User: The target is a 2Fe-2S ferredoxin-type domain-containing protein from Burkholderiales, and the binder is a nanobody.

Target sequence: MTDTPDPTDSAAYAVTLLPGQWRFLATGDDTLLAAAARAGVRIPSACRNGTCRTCMCRLAQGEVAYPGGRPGLTADEMEEGWILACVARPRADLRIDAPGASALEKTTPRPIITGPRR

Starting nanobody: EVQLVESGGGLVQPGGSLRLSCAASGFTFLLYAMSWVRQAPGKGLEWVATINALGDITYYVDSVKGRFTISRDNAKKSLYLQMNSLRAEDTAVYYCARLFYDYYENPDELEIDHRGQGTLVTVSS

In silico complex, binder last:
């Protein structure tokens, strides 16, 4: 029936952030930071380009990729399961040790202009 | 095209109840946190409640805690606000809002990127 993929047909992976058990869905085209924020979950970040390591957290289960290039992690850190949520994209359901995660709470609402990428 | 359509507003006496609904289309609803915001006559926009994408985490402005309940049905692409024990100060146009998080410009705030036309709630004796 559905011959053309749409966003709901893309593989959506379940992501669980521990210990707080923050849960959200992410596609393989989402960075973990972007998917979390869209879903109302905050992961600490600063540079958002994979260089400052503020979004560093540890993958307990699952698999990620870095299609935009090598993350700012050492080979030993990556082997031990460390990831950068701001540039990592899921390739499976994930369980992640991210004790800094929290809810994105109330904010002052304001209209925004959609950027050129829209 | 993102569309949000609110309904369920009306005239109600103090202490009464209303349930607002919002029908969403044009985006993958289950991936987004959503909010209700309101605007009282002659006032600025006020945040009321937020619900995360999966619907298991909710937040409320203090003035509505215990009286309002935000909920969502991701299969129906619908957002709801159950309003109980209504007061005159709840009189406002209520808007369903999709949230946006700008990592580059304002990493500490959620912003509204789309909202509907609103539904009027009038609480009057």
């Amino acid at each position: 029936m559905t011959d053309t993929p749409d966003p709901t047909d893309s593989a959506a992976y379940a992501v669980t952030l521990l210990p707080g058990q923050w849960r959200f869905l992410a596609t393989g085209d989402d960075t973990l930071l972007a998917a979390a924020a869209r879903a109302g979950v905050r992961i600490p970040s600063a540079c958002r380009n994979g260089t400052c390591r503020t979004c560093m957290c540890r993958l307990a289960q699952g698999e990620v990729a870095y299609p935009g290039g090598r993350p700012g992690l050492t080979a030993d850190e990556m082997e031990e399961g460390w990831i950068l949520a701001c540039v990592a994209r899921p390739r499976a359901d994930l369980r992640i040790d991210a004790p800094g995660a929290s809810a994105l709470e109330k904010t002052t609402p304001r209209p925004i202009i959609t950027g050129p990428r829209r | 095209e993102v569309q949000l359509v609110e309904s369920g507003g009306g005239l109600v006496q103090p202490g009464g109840s209303l349930r607002l609904s919002c029908a969403a289309s044009g985006f993958t609803f289950l991936l987004y946190a959503m909010s209700w915001v309101r605007q009282a006559p002659g006032k600025g926009l006020e945040w009321v409640a937020t619900i995360n994408a999966l619907g298991d985490i909710t937040y409320y402005v203090d003035s509505v805690k215990g009286r309002f309940t935000i909920s969502r049905d991701n299969a129906k692409k619908s957002l709801y606000l159950q309003m109980n024990s209504l007061r005159a100060e709840d009189t406002a146009v209520y808007y369903c809002a999709r949230l946006f998080y700008d990592y580059y410009e304002n990493p500490d705030e959620l912003e509204i990127d789309h909202r509907g036309q609103g539904t009027l709630v009038t609480v009057s004796s």

Where is the binding site?

Reply: The modelled site spans the target's strand from Q21 to L25, a helical patch from L33 to A39, the loop around R48, and the C-terminal tail from A103 onward. Numbering runs sequentially along each chain and follows no antibody scheme. All structures and outcomes here are computed predictions, and real binding may differ.

User: Y101->A/P107->Y in the nanobody: keep or toss, binding-wise?

Reply: Either. Predicted binding is about the same, so the starting design remains the current lead. Both positions lie in CDR3. Alanine at 101 still meets the target's A37, while tyrosine at 107 keeps proline's contact with target R48 and adds L33 and A37. One ring may make up for the loss of the other.

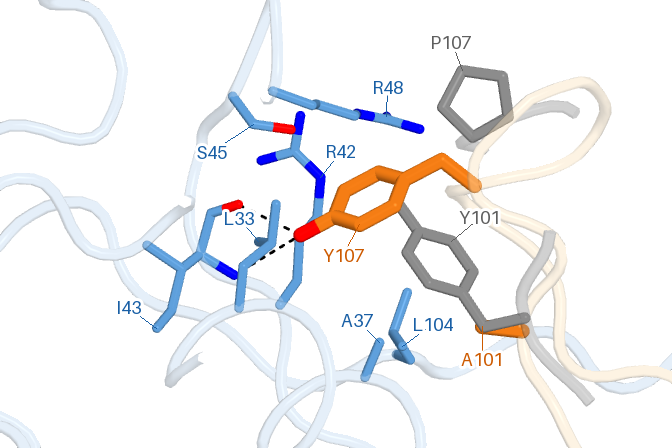
Y101->A/P107->Y, with old side chains gray, new ones orange, and target residues including L33, A37 and R48 blue. The close-ups each come from a single predicted structure, whose polar contacts are dashed; the description keeps to bonds found in a majority of the models.

User: Is the Y103->H/E109->D mutant worse at binding than the current lead?

Reply: No, they're predicted to be comparable, and the lead stays. In CDR3, Y103 lies against the target's L33, A34 and R48, with a backbone hydrogen bond to R48, whereas histidine finds no lasting partner. However, the pose shifts, D109 forms a salt bridge with target R110, which E109 only grazes, and nanobody Y101 reaches target A34. These gains may offset the loss.

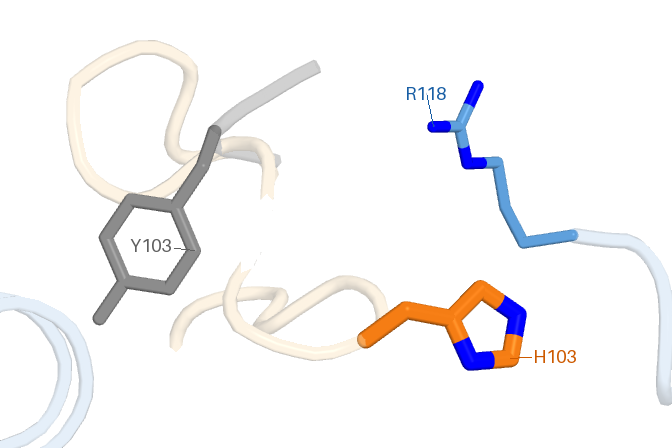
Y103->H with target R118, the old binder overlaid on the new pose.

User: Would A53->I/L110->T bind the target less well than the current lead?

Reply: Yes, far less well in the prediction. In the lead, A53 of CDR2 sits against target A39, their backbones hydrogen-bonded, and L110 of CDR3 touches target L104. The mutant cannot be placed reliably. Isoleucine may crowd the close backbone pairing, and threonine offers less hydrophobic surface, but their effects cannot be separated.

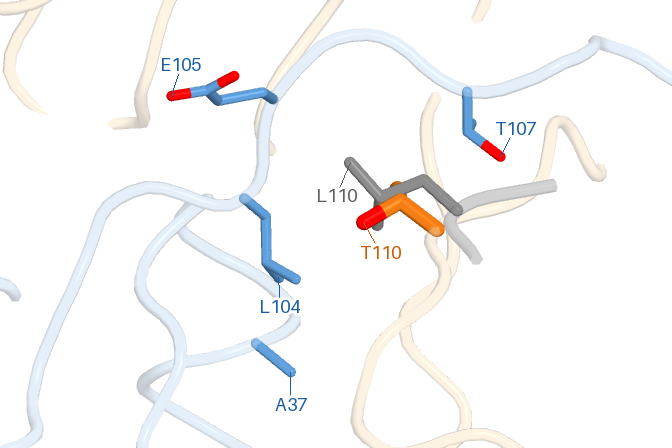
L110->T overlaid on the lead's pose, with target A37, L104, E105 and T107.

User: Y32->S: keep or toss?

Reply: Toss; predicted binding worsens sharply. Y32 in CDR1 rests against the target's R38, and with serine no dependable pose emerges. An aromatic ring gives arginine a broad face to lie along, which a small polar side chain probably cannot replace.

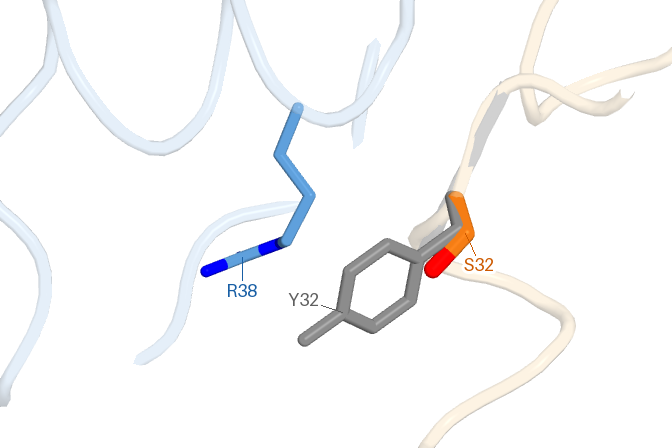
Y32->S overlaid on the lead's pose, beside target R38.

User: Is L31->E/Y103->L worse at binding than the current lead?

Reply: Yes, it is predicted to be far worse. L31 in CDR1 contacts the target's L25 and R38 and makes a backbone hydrogen bond to R38, while Y103 covers target L33, A34 and R48. The mutant's placement is uncertain. A charge beside hydrophobic L25 could be costly, as could losing the ring at 103.

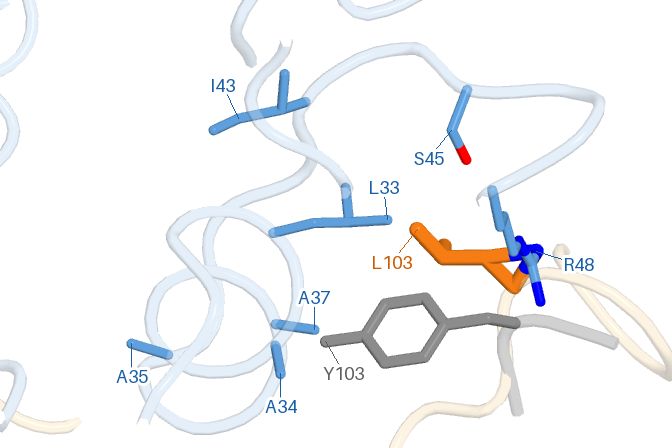
Y103->L among target residues including L33, A34, A37 and R48.

User: Would A33->F/Y101->E bind less well?

Reply: Yes, much weaker binding is expected. The nanobody's A33, in CDR1, pairs backbone to backbone with target R38 and touches A39, and Y101 meets target A37. The mutant has no trustworthy pose. Phenylalanine may be too bulky for that close approach, and glutamate may suit the nonpolar patch poorly.

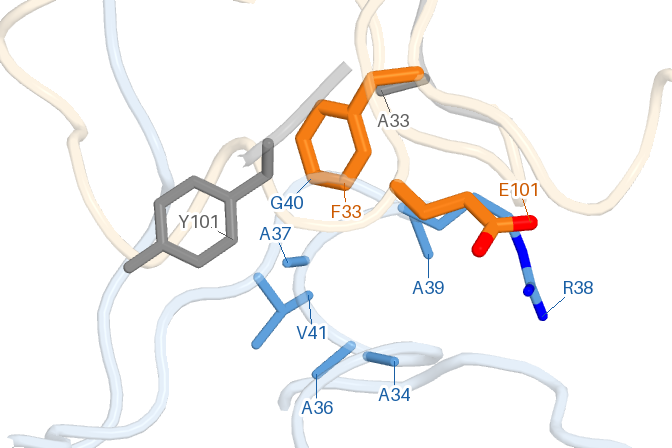
A33->F/Y101->E overlaid on the lead's pose, with target residues including A37, R38 and A39.

User: L30->F/D56->I: keep or toss for binding?

Reply: Toss; computed binding is far worse. L30 in CDR1 only brushes the target's L25, while D56 in CDR2 forms a salt bridge with target R23. Isoleucine cannot make that bridge, a plausible cost, but without a reliable pose the larger ring at 30 remains a suspect too.

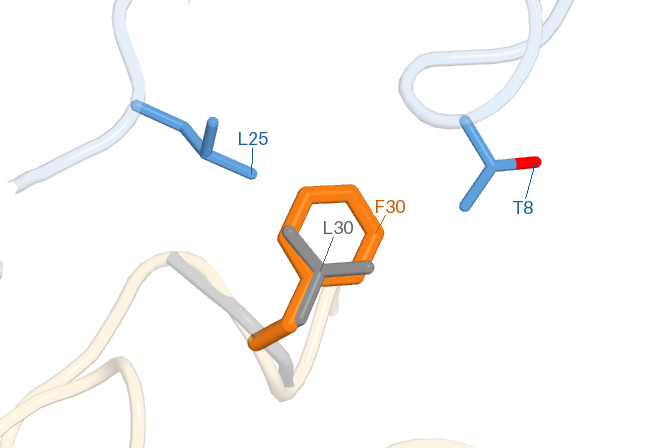
L30->F overlaid on the lead's pose, near target T8 and L25.

User: Is L31->I/Y103->G a worse binder than the current lead?

Reply: Yes, far worse by prediction, with no settled placement. Isoleucine branches closer to the backbone than leucine and may fit differently against target L25 and R38. Glycine removes the ring lying on target L33, A34 and R48 and may loosen CDR3. Either could contribute.

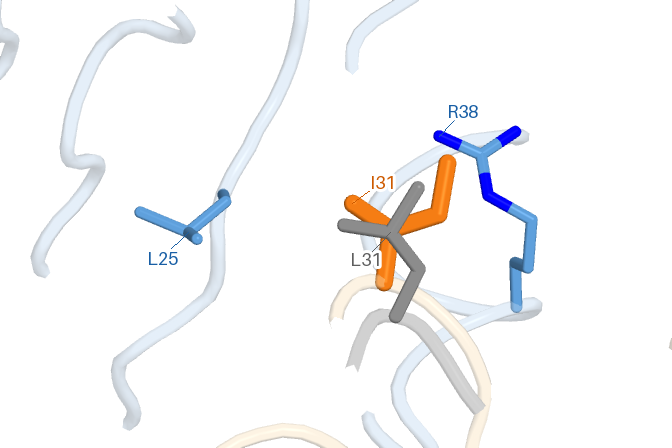
L31->I beside target L25 and R38.

User: Would T28->L/L30->G bind less well?

Reply: Yes, less well according to the model. In the lead, these CDR1 residues only skim the target, T28 at P7 and T8, and L30 at L25. Such light contacts don't explain the decline or the mutant's uncertain pose.

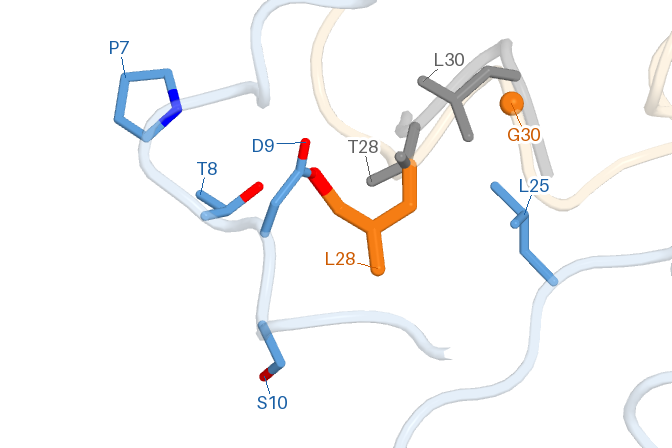
T28->L/L30->G with target P7 through S10 and L25.

User: L31->I/L54->Y: keep or toss?

Reply: Toss; expected binding falls steeply, and no convincing pose remains. L54 in CDR2 lies across the target's R23, F24 and L25, and the nanobody's L31 also meets L25. Reshaping both leucines may spoil their shared fit on the strand.

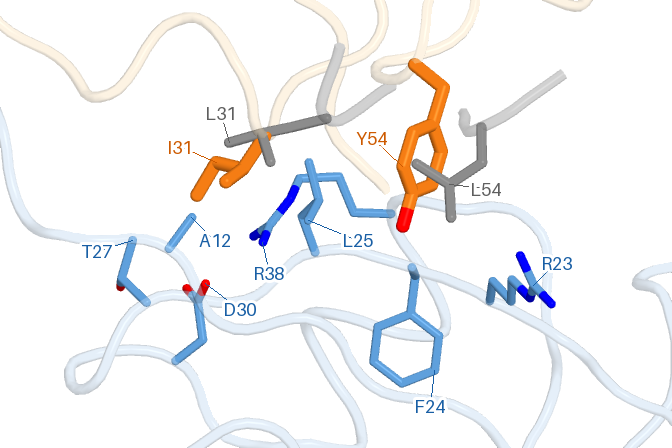
L31->I/L54->Y with target residues including R23, F24, L25 and R38.

User: Is L54->E alone worse than the current lead?

Reply: Yes, predicted binding is far worse, and the complex is poorly defined. Although the target's R23 offers a positive charge nearby, glutamate apparently cannot replace leucine's hydrophobic contact along R23, F24 and L25.

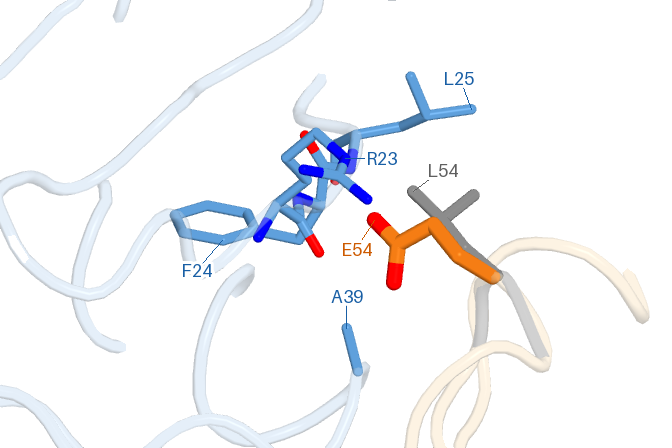
L54->E overlaid on the lead's pose, with target R23, F24, L25 and A39.

User: Would I57->R/Y101->W bind less well than the current lead?

Reply: No, it is predicted to bind far better, and it becomes the current lead. In CDR2, R57 keeps isoleucine's contact with target W22 and adds hydrogen bonds to the backbone of G20 and Q21. W101 extends tyrosine's contact with target A37 to L33 and A34. Arginine's long stem and polar tip seem to suit the strand's start, and tryptophan's larger ring the nonpolar helix, though neither earns the credit alone. Elsewhere, framework L45 gains target P111, and nanobody D108 loses its salt bridge to target R42.

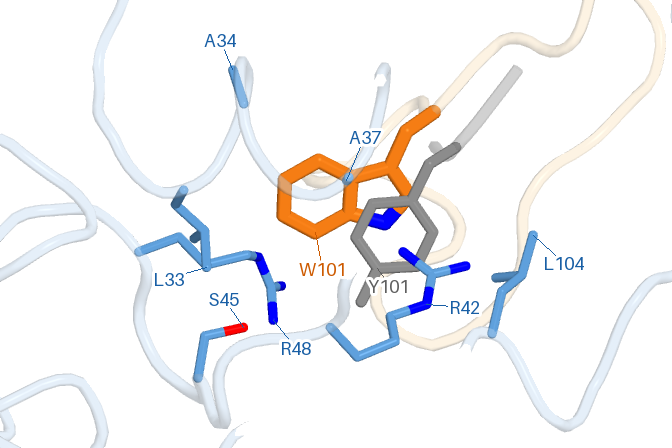
Y101->W with target residues including L33, A34 and A37.

User: L54->V/N106->D on that lead: keep or toss?

Reply: Toss; modelled binding worsens greatly, leaving no reliable pose. N106 in CDR3 has no persistent target partner, whereas L54 covers target R23 through L25. Valine may be too short to do so, which fits the other losses at 54, though D106 could contribute.

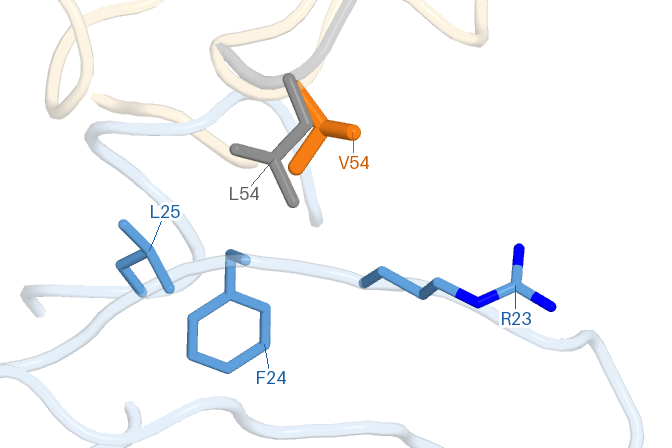
L54->V overlaid on the lead's pose, with target R23, F24 and L25.

User: Is L99->P worse at binding than the current lead?

Reply: No, it's predicted to be better, and P99 joins R57 and W101 in the lead. L99 in CDR3 only grazes target L104, and proline makes no stable contact. The pose shifts: framework L45 trades target P111 for P109, framework W47 gains target E105, and nanobody E111 loses target I112. Proline restricts the backbone, so it may help indirectly by shaping CDR3.

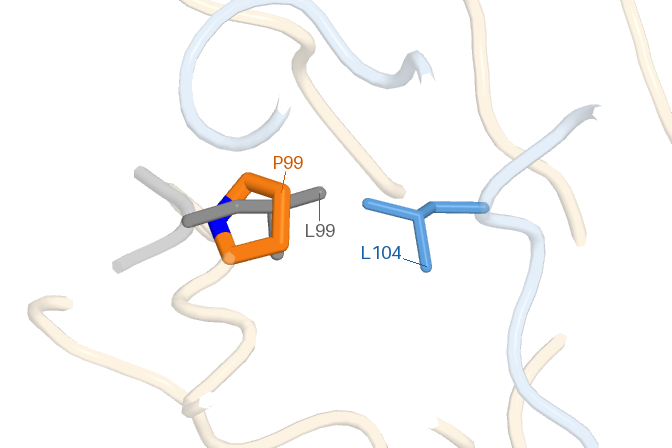
L99->P near target L104.

User: Would Y59->L bind less well?

Reply: Yes, weaker binding is predicted, so Y59 stays. This CDR2 ring rests on the target's A103 and E105, while leucine hardly reaches A103 and L104. Nanobody W47 also loses target E105, and R57 its hydrogen bond to target Q21, suggesting that the ring supports its neighbours.

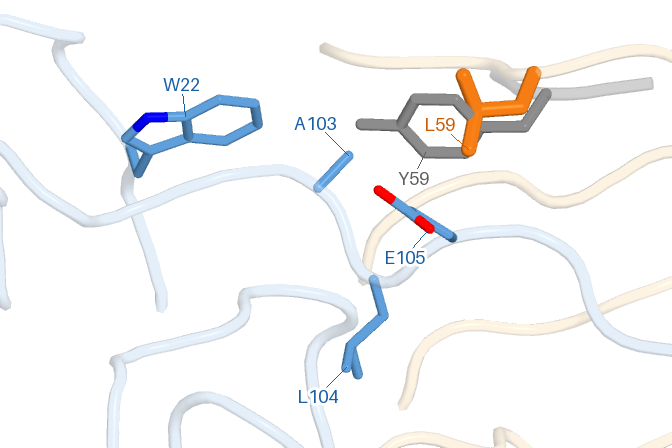
Y59->L with target W22, A103, L104 and E105.

User: F100->Y: keep or toss?

Reply: Either. Computed binding is essentially unaffected, and the lead retains F100. This CDR3 phenylalanine leans on target R117, while tyrosine only brushes R117 and R118, so that contact seems to matter little.

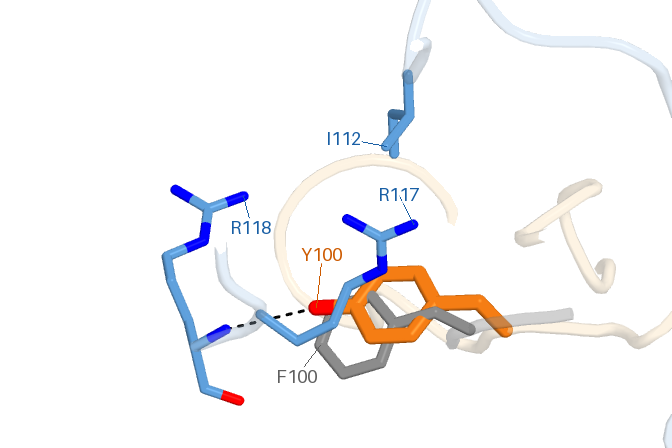
F100->Y with target I112, R117 and R118.

User: Is E109->D alone worse than the current lead?

Reply: No, predicted binding is comparable, and E109 stays. Glutamate contacts target K106 and forms a salt bridge with R110, while the shorter aspartate only skims target L104. The bridge appears dispensable, perhaps because water competes for these charges.

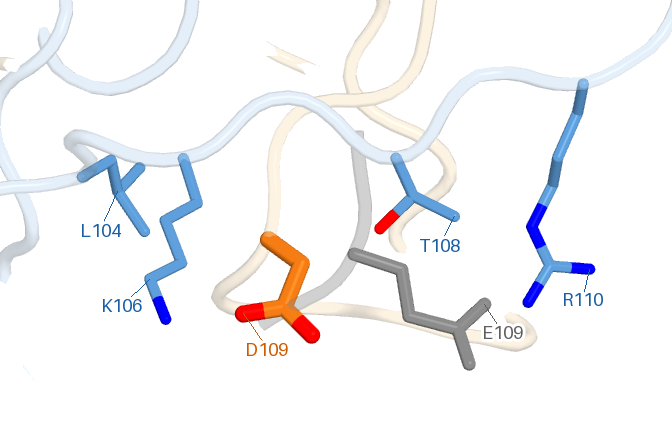
E109->D with target L104, K106, T108 and R110.

User: Would Y59->L/P107->Y bind less well?

Reply: Yes, less well in the prediction, so the lead stands. In a shifted pose, L59 keeps target E105 but loses A103, and nanobody W47 loses target E105. Y107 settles against target R42 and L104, which proline only grazes. Framework L45 gains target P111, and the I112 residues of both chains form a backbone hydrogen bond. Since Y59->L also fares worse alone, these gains apparently fail to repay its cost.

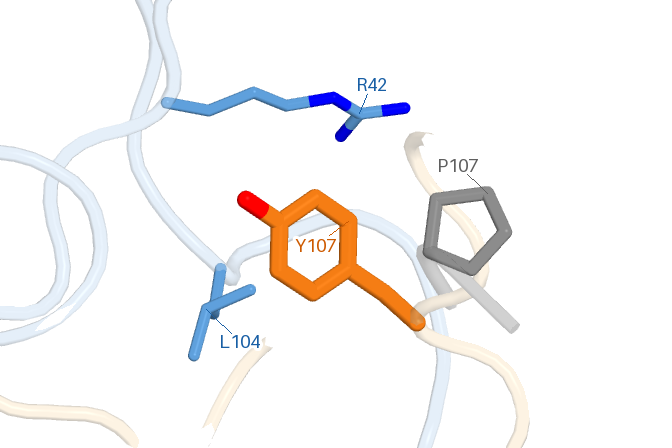
P107->Y with target R42 and L104, the old binder overlaid on the new pose.

User: Which design is best overall?

Reply: The nanobody carrying I57->R/L99->P/Y101->W is predicted to bind far better than the start, with moderate confidence in its interface.

Its sequence: EVQLVESGGGLVQPGGSLRLSCAASGFTFLLYAMSWVRQAPGKGLEWVATINALGDRTYYVDSVKGRFTISRDNAKKSLYLQMNSLRAEDTAVYYCARPFWDYYENPDELEIDHRGQGTLVTVSS

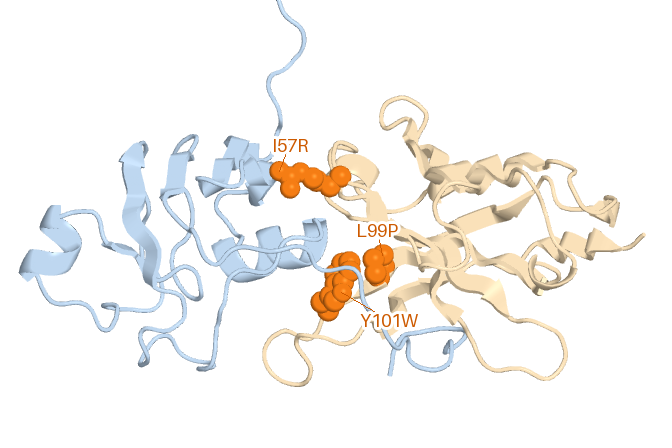
The whole final complex, target pale blue and nanobody pale orange, with R57, P99 and W101 as orange spheres.

User: What does this target want from a binder?

Reply: The predictions favor a close fit by CDR1 and CDR2. Single substitutions give the clearest evidence: an aromatic ring at 32 against target R38, leucine at 54 along target R23 through L25, and tyrosine at 59 beside target A103 and E105. Paired substitutions suggest, less firmly, keeping L31, small residues at 33 and 53 where the backbones meet, and aspartate at 56 opposite target R23.

They also favor arginine at 57, reaching the target's backbone, together with tryptophan at 101, plus proline at 99. In the final pose, W101 lies on target L104 and nanobody Y104 covers target L33, C47 and R48, so CDR3's exact partners are less certain. Conservative changes at 100 and 109 appear tolerated. The predictions argue against shrinking the rings at 32 and 59, putting a negative charge at 54 and, more tentatively, adding bulk at 33 or 53.